Biochemist: The target is CspA8, a cold shock family protein from Rhizobiaceae: MTTGTVKWFNSTKGFGFIAPDDGSADVFVHISAVERAGMNSIVEGQKLGFELERDNKSGKMSAGQLRAA

The starting design is a minibinder of 86 residues: SRELRRYIQQLKDHANKMGIDADAVEALMLDALEEDPKEAIELMLAFIELIRKKAKEAAAKGSEEAKEILKELDKIEKRLKEIKAQ

Modelled complex:
């Protein structure tokens, strides 16, 4: 399980970034992952659990399986 | 356009220097550029907000690289807004 803090999220453009607690690079999160978690949105400073996943469309890594932490 | 593709590459480079994994958002920008250049510009402007946030934090800690990145982001943002208005 990986935890981090939402660094920034733009709901209009549908993406944001999570700063992992272990200090690794901020990771992309798409609004679809937020919706799949049953959340309306996420906000800067919010603590979340997440998993690194390979995005089906881009093949790049993104945060998924978001959960309250 | 070649100009917008250069900006995507520049933003990716700046983001990487600021500790941001830009690979997924780069893909999103390039996909948008193929379909709707104005949407690609909107994504770039939004991403600039994040890079600027990170660069301001680093500049406050004395990073000269971050101060230079802030200047470059201002130039890119100005040009993107001009292109979008066309």
């Amino acid at each position: 399980m990986t935890t981090g803090t939402v660094k920034w999220f733009n709901s209009t453009k549908g993406f944001g970034f999570i700063a992992p607690d272990d200090g690794s690079a901020d990771v992309f999160v798409h609004i679809s992952a937020v919706e799949r978690a049953g959340m309306n949105s996420i906000v800067e400073g919010q603590k979340l659990g997440f998993e690194l996943e390979r995005d089906n469309k881009s093949g790049k890594m993104s945060a998924g399986q978001l959960r309250a932490a | 356009s070649r100009e917008l593709r250069r900006y995507i590459q520049q933003l990716k480079d700046h983001a990487n220097k600021m500790g941001i994994d830009a690979d997924a958002v780069e893909a999103l920008m390039l996909d948008a550029l193929e379909e709707d250049p104005k949407e690609a510009i909107e994504l770039m402007l939004a991403f600039i907000e994040l890079i600027r946030k990170k660069a301001k934090e680093a500049a406050a800690k004395g990073s000269e690289e971050a101060k230079e990145i802030l200047k470059e982001l201002d130039k890119i943002e100005k040009r993107l807004k001009e292109i979008k208005a066309q």

How does it sit?

Structural biologist: Every structure and effect here is computed by a prediction model, with no binding measured. Binder helices 2 and 3 cover the target's aromatic strand residues Trp8, Phe15, Phe17 and Phe28. In a binder loop, Gly19 and Asp21 hydrogen-bond to target Asp26, backbone to backbone. Helix 3 adds salt bridges to the target's Lys7, Lys13, Asp26 and Glu44.

Biochemist: Each mutant builds on the incumbent, the best binder so far. What about isoleucine 20 to phenylalanine with glutamate 42 to aspartate?

Structural biologist: Predicted affinity falls sharply. Binder Phe20 keeps the loop's contact with target Phe17 and adds Asp26, while Asp42 still pairs with target Lys13. Elsewhere, binder Glu39 and Glu57 lose their salt bridges. The fit may have shifted, but neither substitution can be singled out.

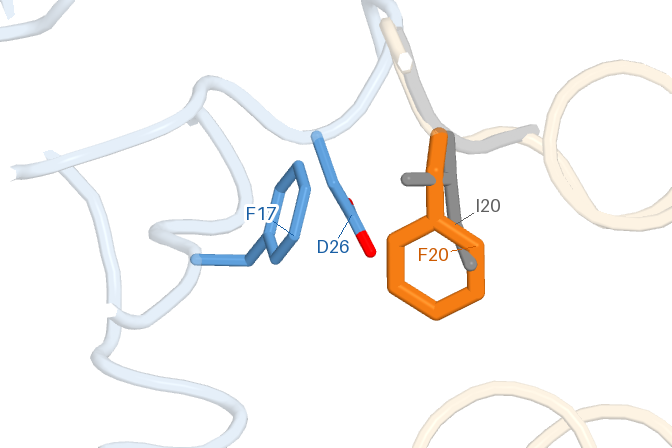
Isoleucine 20 to phenylalanine beside target Phe17 and Asp26, with the old side chain gray, the new one orange and target residues blue. Throughout, dashed lines are the polar contacts of just the one model drawn; a bond that most other predictions lack is treated as absent in the text.

Biochemist: And glutamate 57 to glutamine?

Structural biologist: It is predicted to be very damaging. Glu57, on helix 3, forms a salt bridge with target Lys7, and the mutant cannot be placed reliably. Glutamine keeps the size but drops the charge, so lost attraction is a plausible cause.

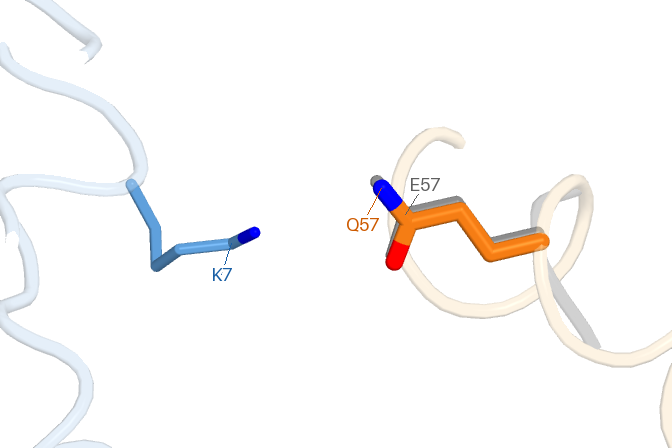
Glutamate 57 to glutamine, with target Lys7.

Biochemist: What about glutamate 39 to leucine, alanine 46 to glutamate and phenylalanine 47 to leucine?

Structural biologist: Together they are expected to reduce affinity greatly. In the incumbent's helix 3, Glu39 pairs with target Lys13, Ala46 lies against target Trp8 and Phe15, and Phe47 covers target Phe15 and Phe17. No dependable arrangement emerges afterward. Removing a salt bridge, burying a charge and losing a ring could each contribute.

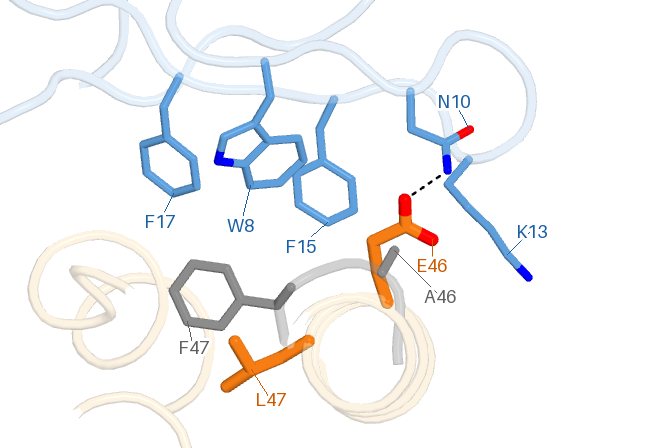
Alanine 46 to glutamate and phenylalanine 47 to leucine, near target Trp8, Phe15 and Phe17.

Biochemist: Glutamine 9 to lysine, leucine 28 to phenylalanine and lysine 53 to methionine?

Structural biologist: That is predicted to destabilize the complex severely. Position 9, on helix 1, has no lasting contact either way. Binder Leu28 touches target Phe28, and its replacement also reaches Phe15 and His30. But Met53 loses lysine's salt bridge to target Glu44, and binder Glu39 loses its bridge too, perhaps outweighing the extra packing.

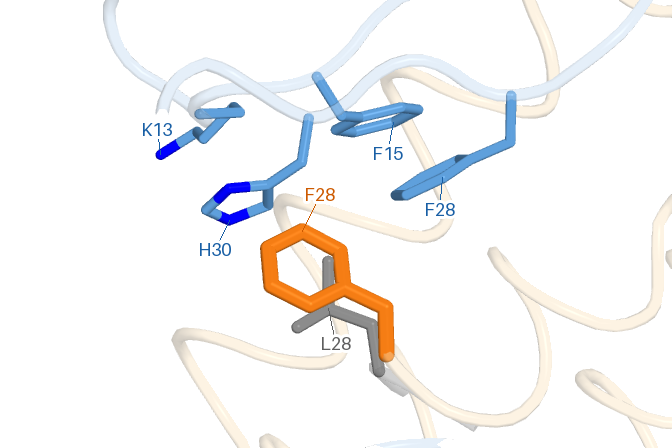
Binder leucine 28 to phenylalanine, with target Phe15, Phe28 and His30.

Biochemist: How does asparagine 16 to glutamate fare?

Structural biologist: Predicted affinity rises, and this mutant replaces the starting design as the incumbent. Neither side chain at this helix 1 position consistently touches the target, so the contacts do not explain the gain.

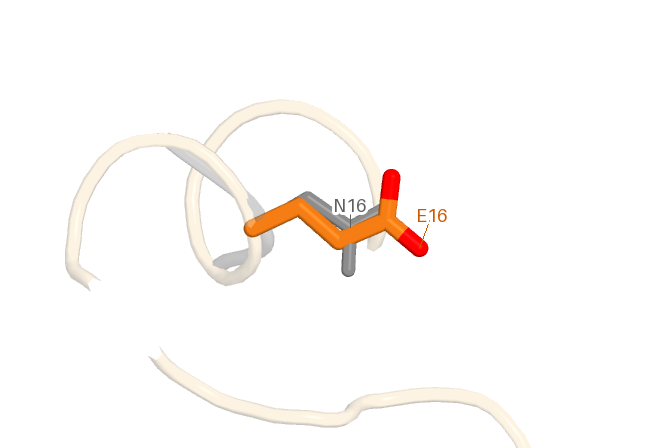
Asparagine 16 to glutamate, with no target residue near enough to draw.

Biochemist: With Glu16 carried forward, what about glutamate 42 to arginine?

Structural biologist: It is predicted to be highly damaging. Glu42 rests against target Lys13, and with arginine the binder's position becomes uncertain. Repulsion between neighboring positive charges is a reasonable inference.

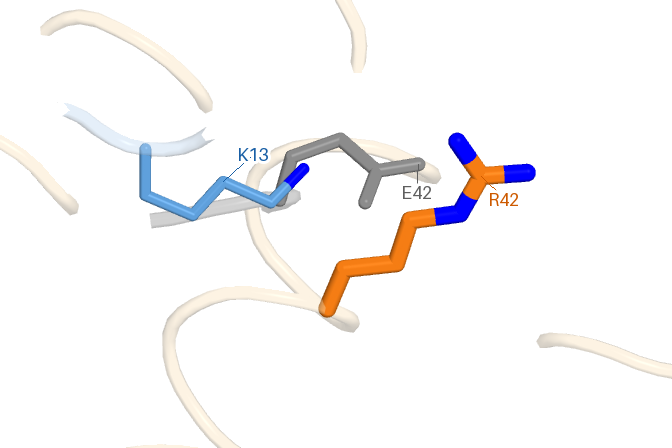
Glutamate 42 to arginine, with target Lys13.

Biochemist: And valine 25 to alanine?

Structural biologist: Predicted affinity falls steeply. From helix 2, Val25 reaches the target's Phe15, Phe17 and Phe28, whereas the mutant has no well-defined placement. With the surrounding side chains as they are, alanine probably leaves too little hydrophobic bulk over those rings.

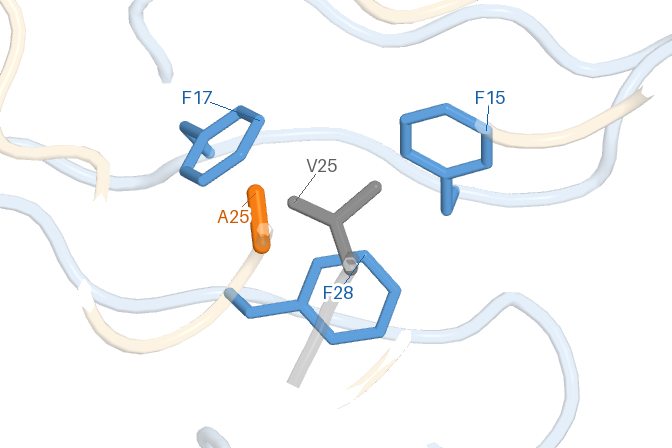
Valine 25 to alanine, with target Phe15, Phe17 and Phe28.

Biochemist: What does phenylalanine 47 to tyrosine do?

Structural biologist: It is expected to reduce affinity drastically. Phe47 sits against target Phe15 and Phe17, and the mutant does not dock convincingly. The added hydroxyl may lack room or a hydrogen-bond partner among these nonpolar rings.

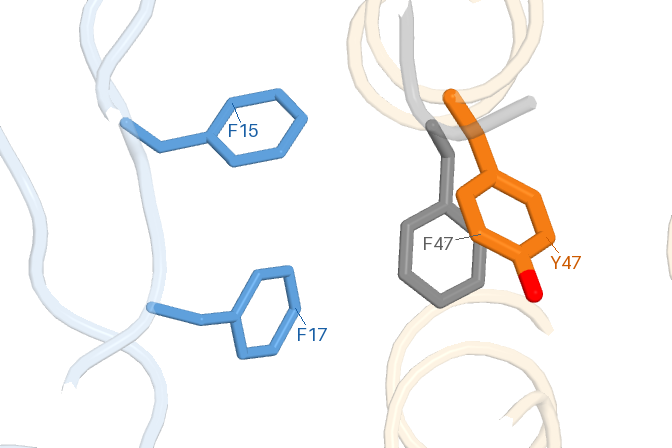
Phenylalanine 47 to tyrosine, with target Phe15 and Phe17.

Biochemist: Aspartate 21 to asparagine?

Structural biologist: That is predicted to destabilize the complex strongly. Asp21 bonds to the backbone of target Asp26, and the mutant's placement is unreliable. Asparagine has the same backbone, so this contact does not explain the loss.

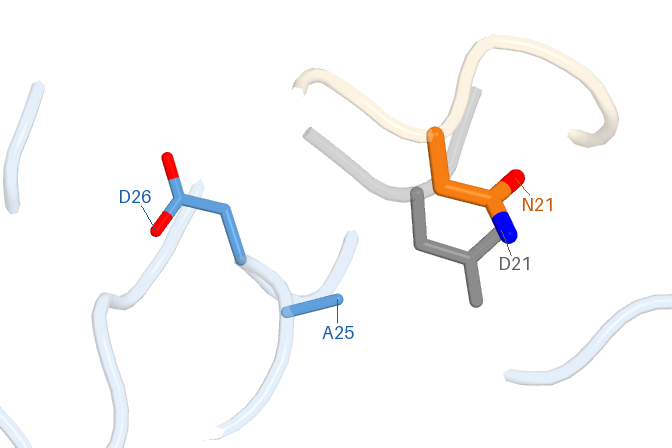
Aspartate 21 to asparagine, with target Ala25 and Asp26.

Biochemist: And aspartate 21 to asparagine together with aspartate 31 to glutamate?

Structural biologist: Predicted affinity again falls far. Asn21 keeps the backbone bond, and on helix 2 the longer Glu31 turns a glancing contact with target Lys57 into a salt bridge. Binder Glu49, however, leaves target Trp8. The new bridge is not enough to rescue this mutant.

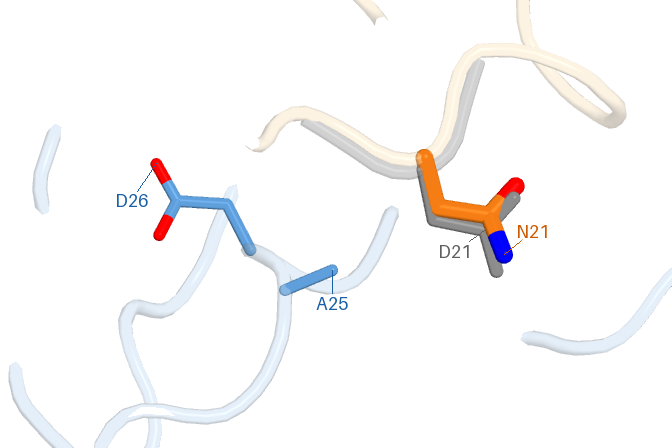
Aspartate 21 to asparagine in the double mutant, beside target Ala25 and Asp26.

Biochemist: What about leucine 28 to tyrosine with glutamate 42 to aspartate?

Structural biologist: The pair is predicted to be tolerated, with no clear gain, so the incumbent stays. Binder Tyr28 keeps target Phe28, reaches His30, Lys57 and Ser58, and hydrogen-bonds to Asp55. Asp42 forms a salt bridge with target Lys13, where glutamate only packed, while binder Glu49 loses target Trp8. A wider footprint need not raise predicted affinity.

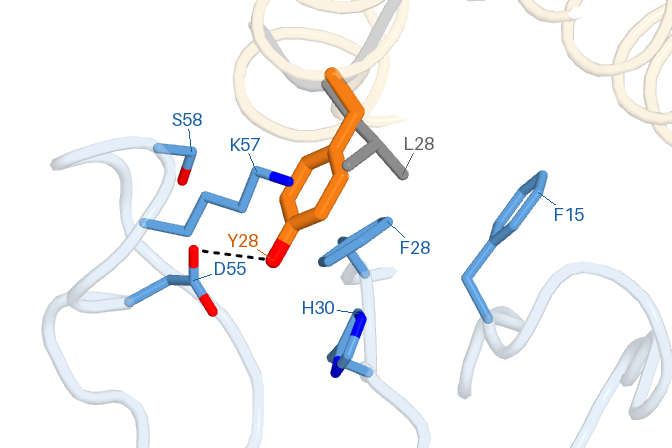
Binder leucine 28 to tyrosine, with target Phe28, His30, Asp55, Lys57 and Ser58.

Biochemist: Glycine 19 to alanine with aspartate 21 to glutamine?

Structural biologist: This is predicted to be severely damaging. Both loop residues retain their backbone bonds to target Asp26, yet binder Glu39, Phe47 and Glu49 lose contacts with target Lys13, Phe15 and Trp8, respectively. Glycine allows unusual backbone angles, so a reshaped loop might displace helix 3, though either substitution could be responsible.

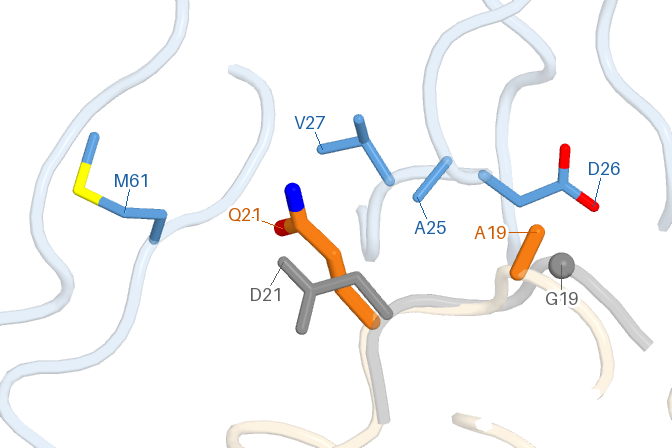
Glycine 19 to alanine and aspartate 21 to glutamine, with target Ala25, Asp26, Val27 and Met61.

Biochemist: How about leucine 43 to methionine with phenylalanine 47 to tryptophan?

Structural biologist: They are expected to reduce affinity substantially. Leu43 contacts target Lys13 and Phe15, next to where Phe47 meets target Phe15 and Phe17. No trustworthy complex emerges for the mutant. A longer chain and a larger ring may overcrowd this patch.

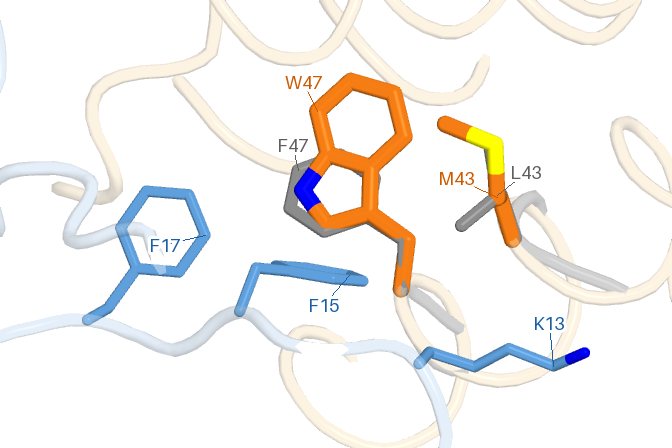
Leucine 43 to methionine and phenylalanine 47 to tryptophan, overlaid on the incumbent's pose beside target Lys13, Phe15 and Phe17.

Biochemist: Isoleucine 20 to tryptophan, glutamate 49 to lysine and glutamate 57 to methionine?

Structural biologist: Predicted affinity falls heavily. In the incumbent, Ile20 touches target Phe17, Glu49 lies on target Trp8 and Glu57 pairs with target Lys7. The mutant's docking is unresolved, leaving loop crowding, charge reversal and the missing salt bridge all possible causes.

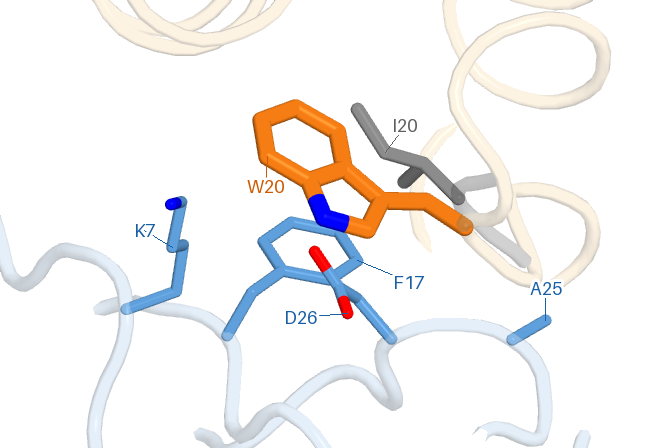
Isoleucine 20 to tryptophan, overlaid on the incumbent's pose near target Lys7, Phe17, Ala25 and Asp26.

Biochemist: And aspartate 31 to glutamate with leucine 43 to histidine?

Structural biologist: These are predicted to destabilize the complex greatly. Asp31 only grazes target Lys57, while Leu43 fits against target Lys13 and Phe15. The mutant finds no clear seat. Polar histidine may suit that nonpolar contact poorly, but its effect is not isolated.

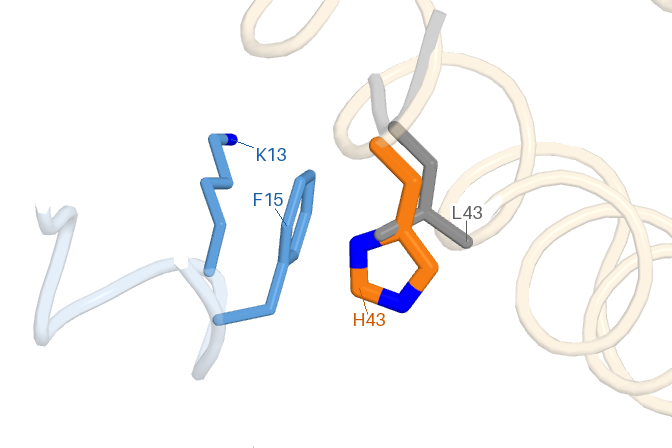
Leucine 43 to histidine, with target Lys13 and Phe15.

Biochemist: What about valine 25 to glycine with leucine 50 to tyrosine?

Structural biologist: The pair is predicted to be advantageous and gives the new incumbent. Gly25 gives up valine's packing and only brushes target Phe28. Tyr50 keeps leucine's contacts with target Trp8 and Phe17, adds Lys7 and hydrogen-bonds to Asp26. Binder Leu28 gains target Phe15, although binder Lys53, Lys54 and Glu57 lose target Lys7. The larger residue at 50 may compensate for the smaller one at 25.

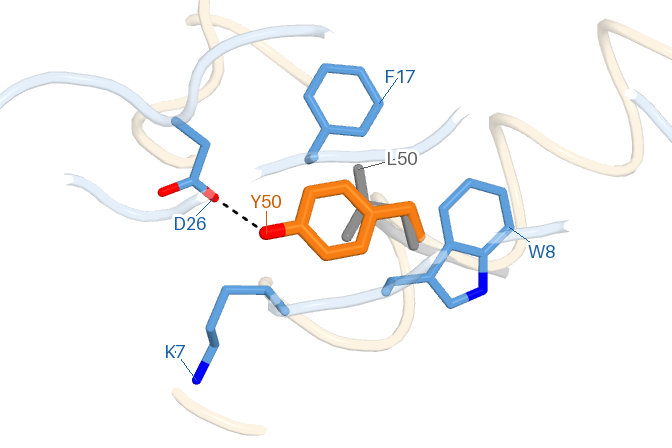
Leucine 50 to tyrosine, with target Lys7, Trp8, Phe17 and Asp26.

Biochemist: From there, glycine 25 to alanine, tyrosine 50 to phenylalanine and alanine 85 to serine?

Structural biologist: They are expected to enhance affinity, and all are carried forward. Binder Ala25 rests more fully on target Phe28, and alanine generally suits helices better than glycine. Phe50 keeps tyrosine's packing without its hydrogen bond, suggesting the hydroxyl is dispensable. Binder Lys53 and Glu57 regain target Lys7. Position 85, on helix 4, has no persistent contact before or after. No single substitution can take the credit.

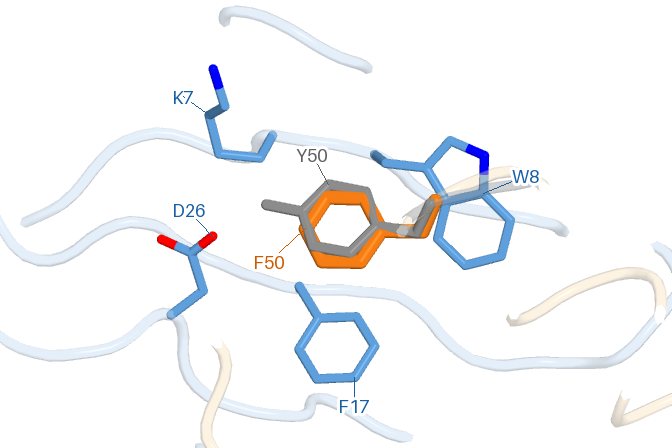
Tyrosine 50 to phenylalanine, with target Lys7, Trp8, Phe17 and Asp26.

Biochemist: And aspartate 21 to alanine?

Structural biologist: It is predicted to be tolerated, leaving the incumbent in place. The backbone bond to target Asp26 persists. Aspartate's charge therefore seems unnecessary in this design, and the earlier loss with asparagine remains unexplained.

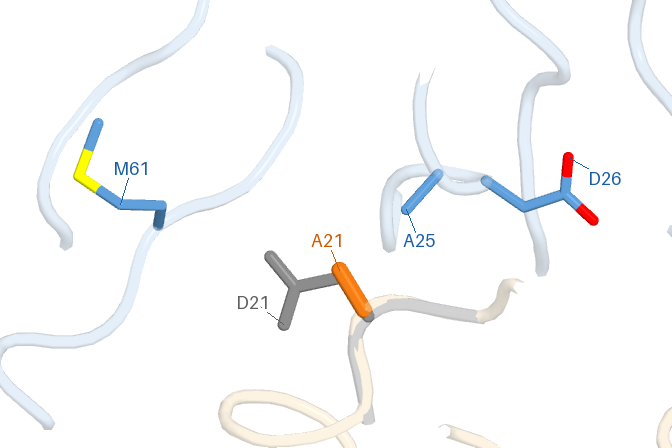
Aspartate 21 to alanine, with target Ala25, Asp26 and Met61.

Biochemist: Which design is best overall?

Structural biologist: The one carrying asparagine 16 to glutamate, valine 25 to alanine, leucine 50 to phenylalanine and alanine 85 to serine. Its predicted affinity is far above the starting design's, and its interface is modelled with confidence: SRELRRYIQQLKDHAEKMGIDADAAEALMLDALEEDPKEAIELMLAFIEFIRKKAKEAAAKGSEEAKEILKELDKIEKRLKEIKSQ

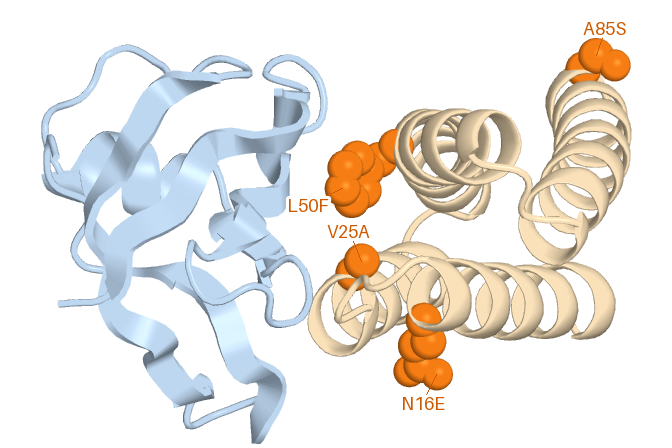
The whole final complex, with the target pale blue, the binder pale orange and side chains that differ from the start as orange spheres.

Biochemist: So what does this target want from a binder?

Structural biologist: The predictions favor a closely fitted nonpolar surface over the target's Trp8, Phe15, Phe17 and Phe28. On the binder, that means aliphatic Ile20, Leu28 and Leu43, a small Ala46, phenylalanine at 47, and an aromatic ring at 50 paired with a small residue at 25. Context matters: alanine at 25 is predicted to be damaging alongside Leu50, yet belongs to the best design alongside Phe50.

Around that core, they favor backbone bonds from binder positions 19 and 21 to target Asp26, and complementary charges: Glu39 and Glu42 facing target Lys13, Glu57 facing target Lys7, and Lys53 and Lys54 facing target Glu44 and Asp26. Binder Glu16 is favored too, without an evident contact.

They disfavor arginine at 42, glutamine at 57, tyrosine at 47, asparagine at 21 and shrinking Val25 alone. Aromatic residues at 20, other replacements at 47 and polar residues at 43 or 46 also look risky, though that evidence comes only from combined substitutions.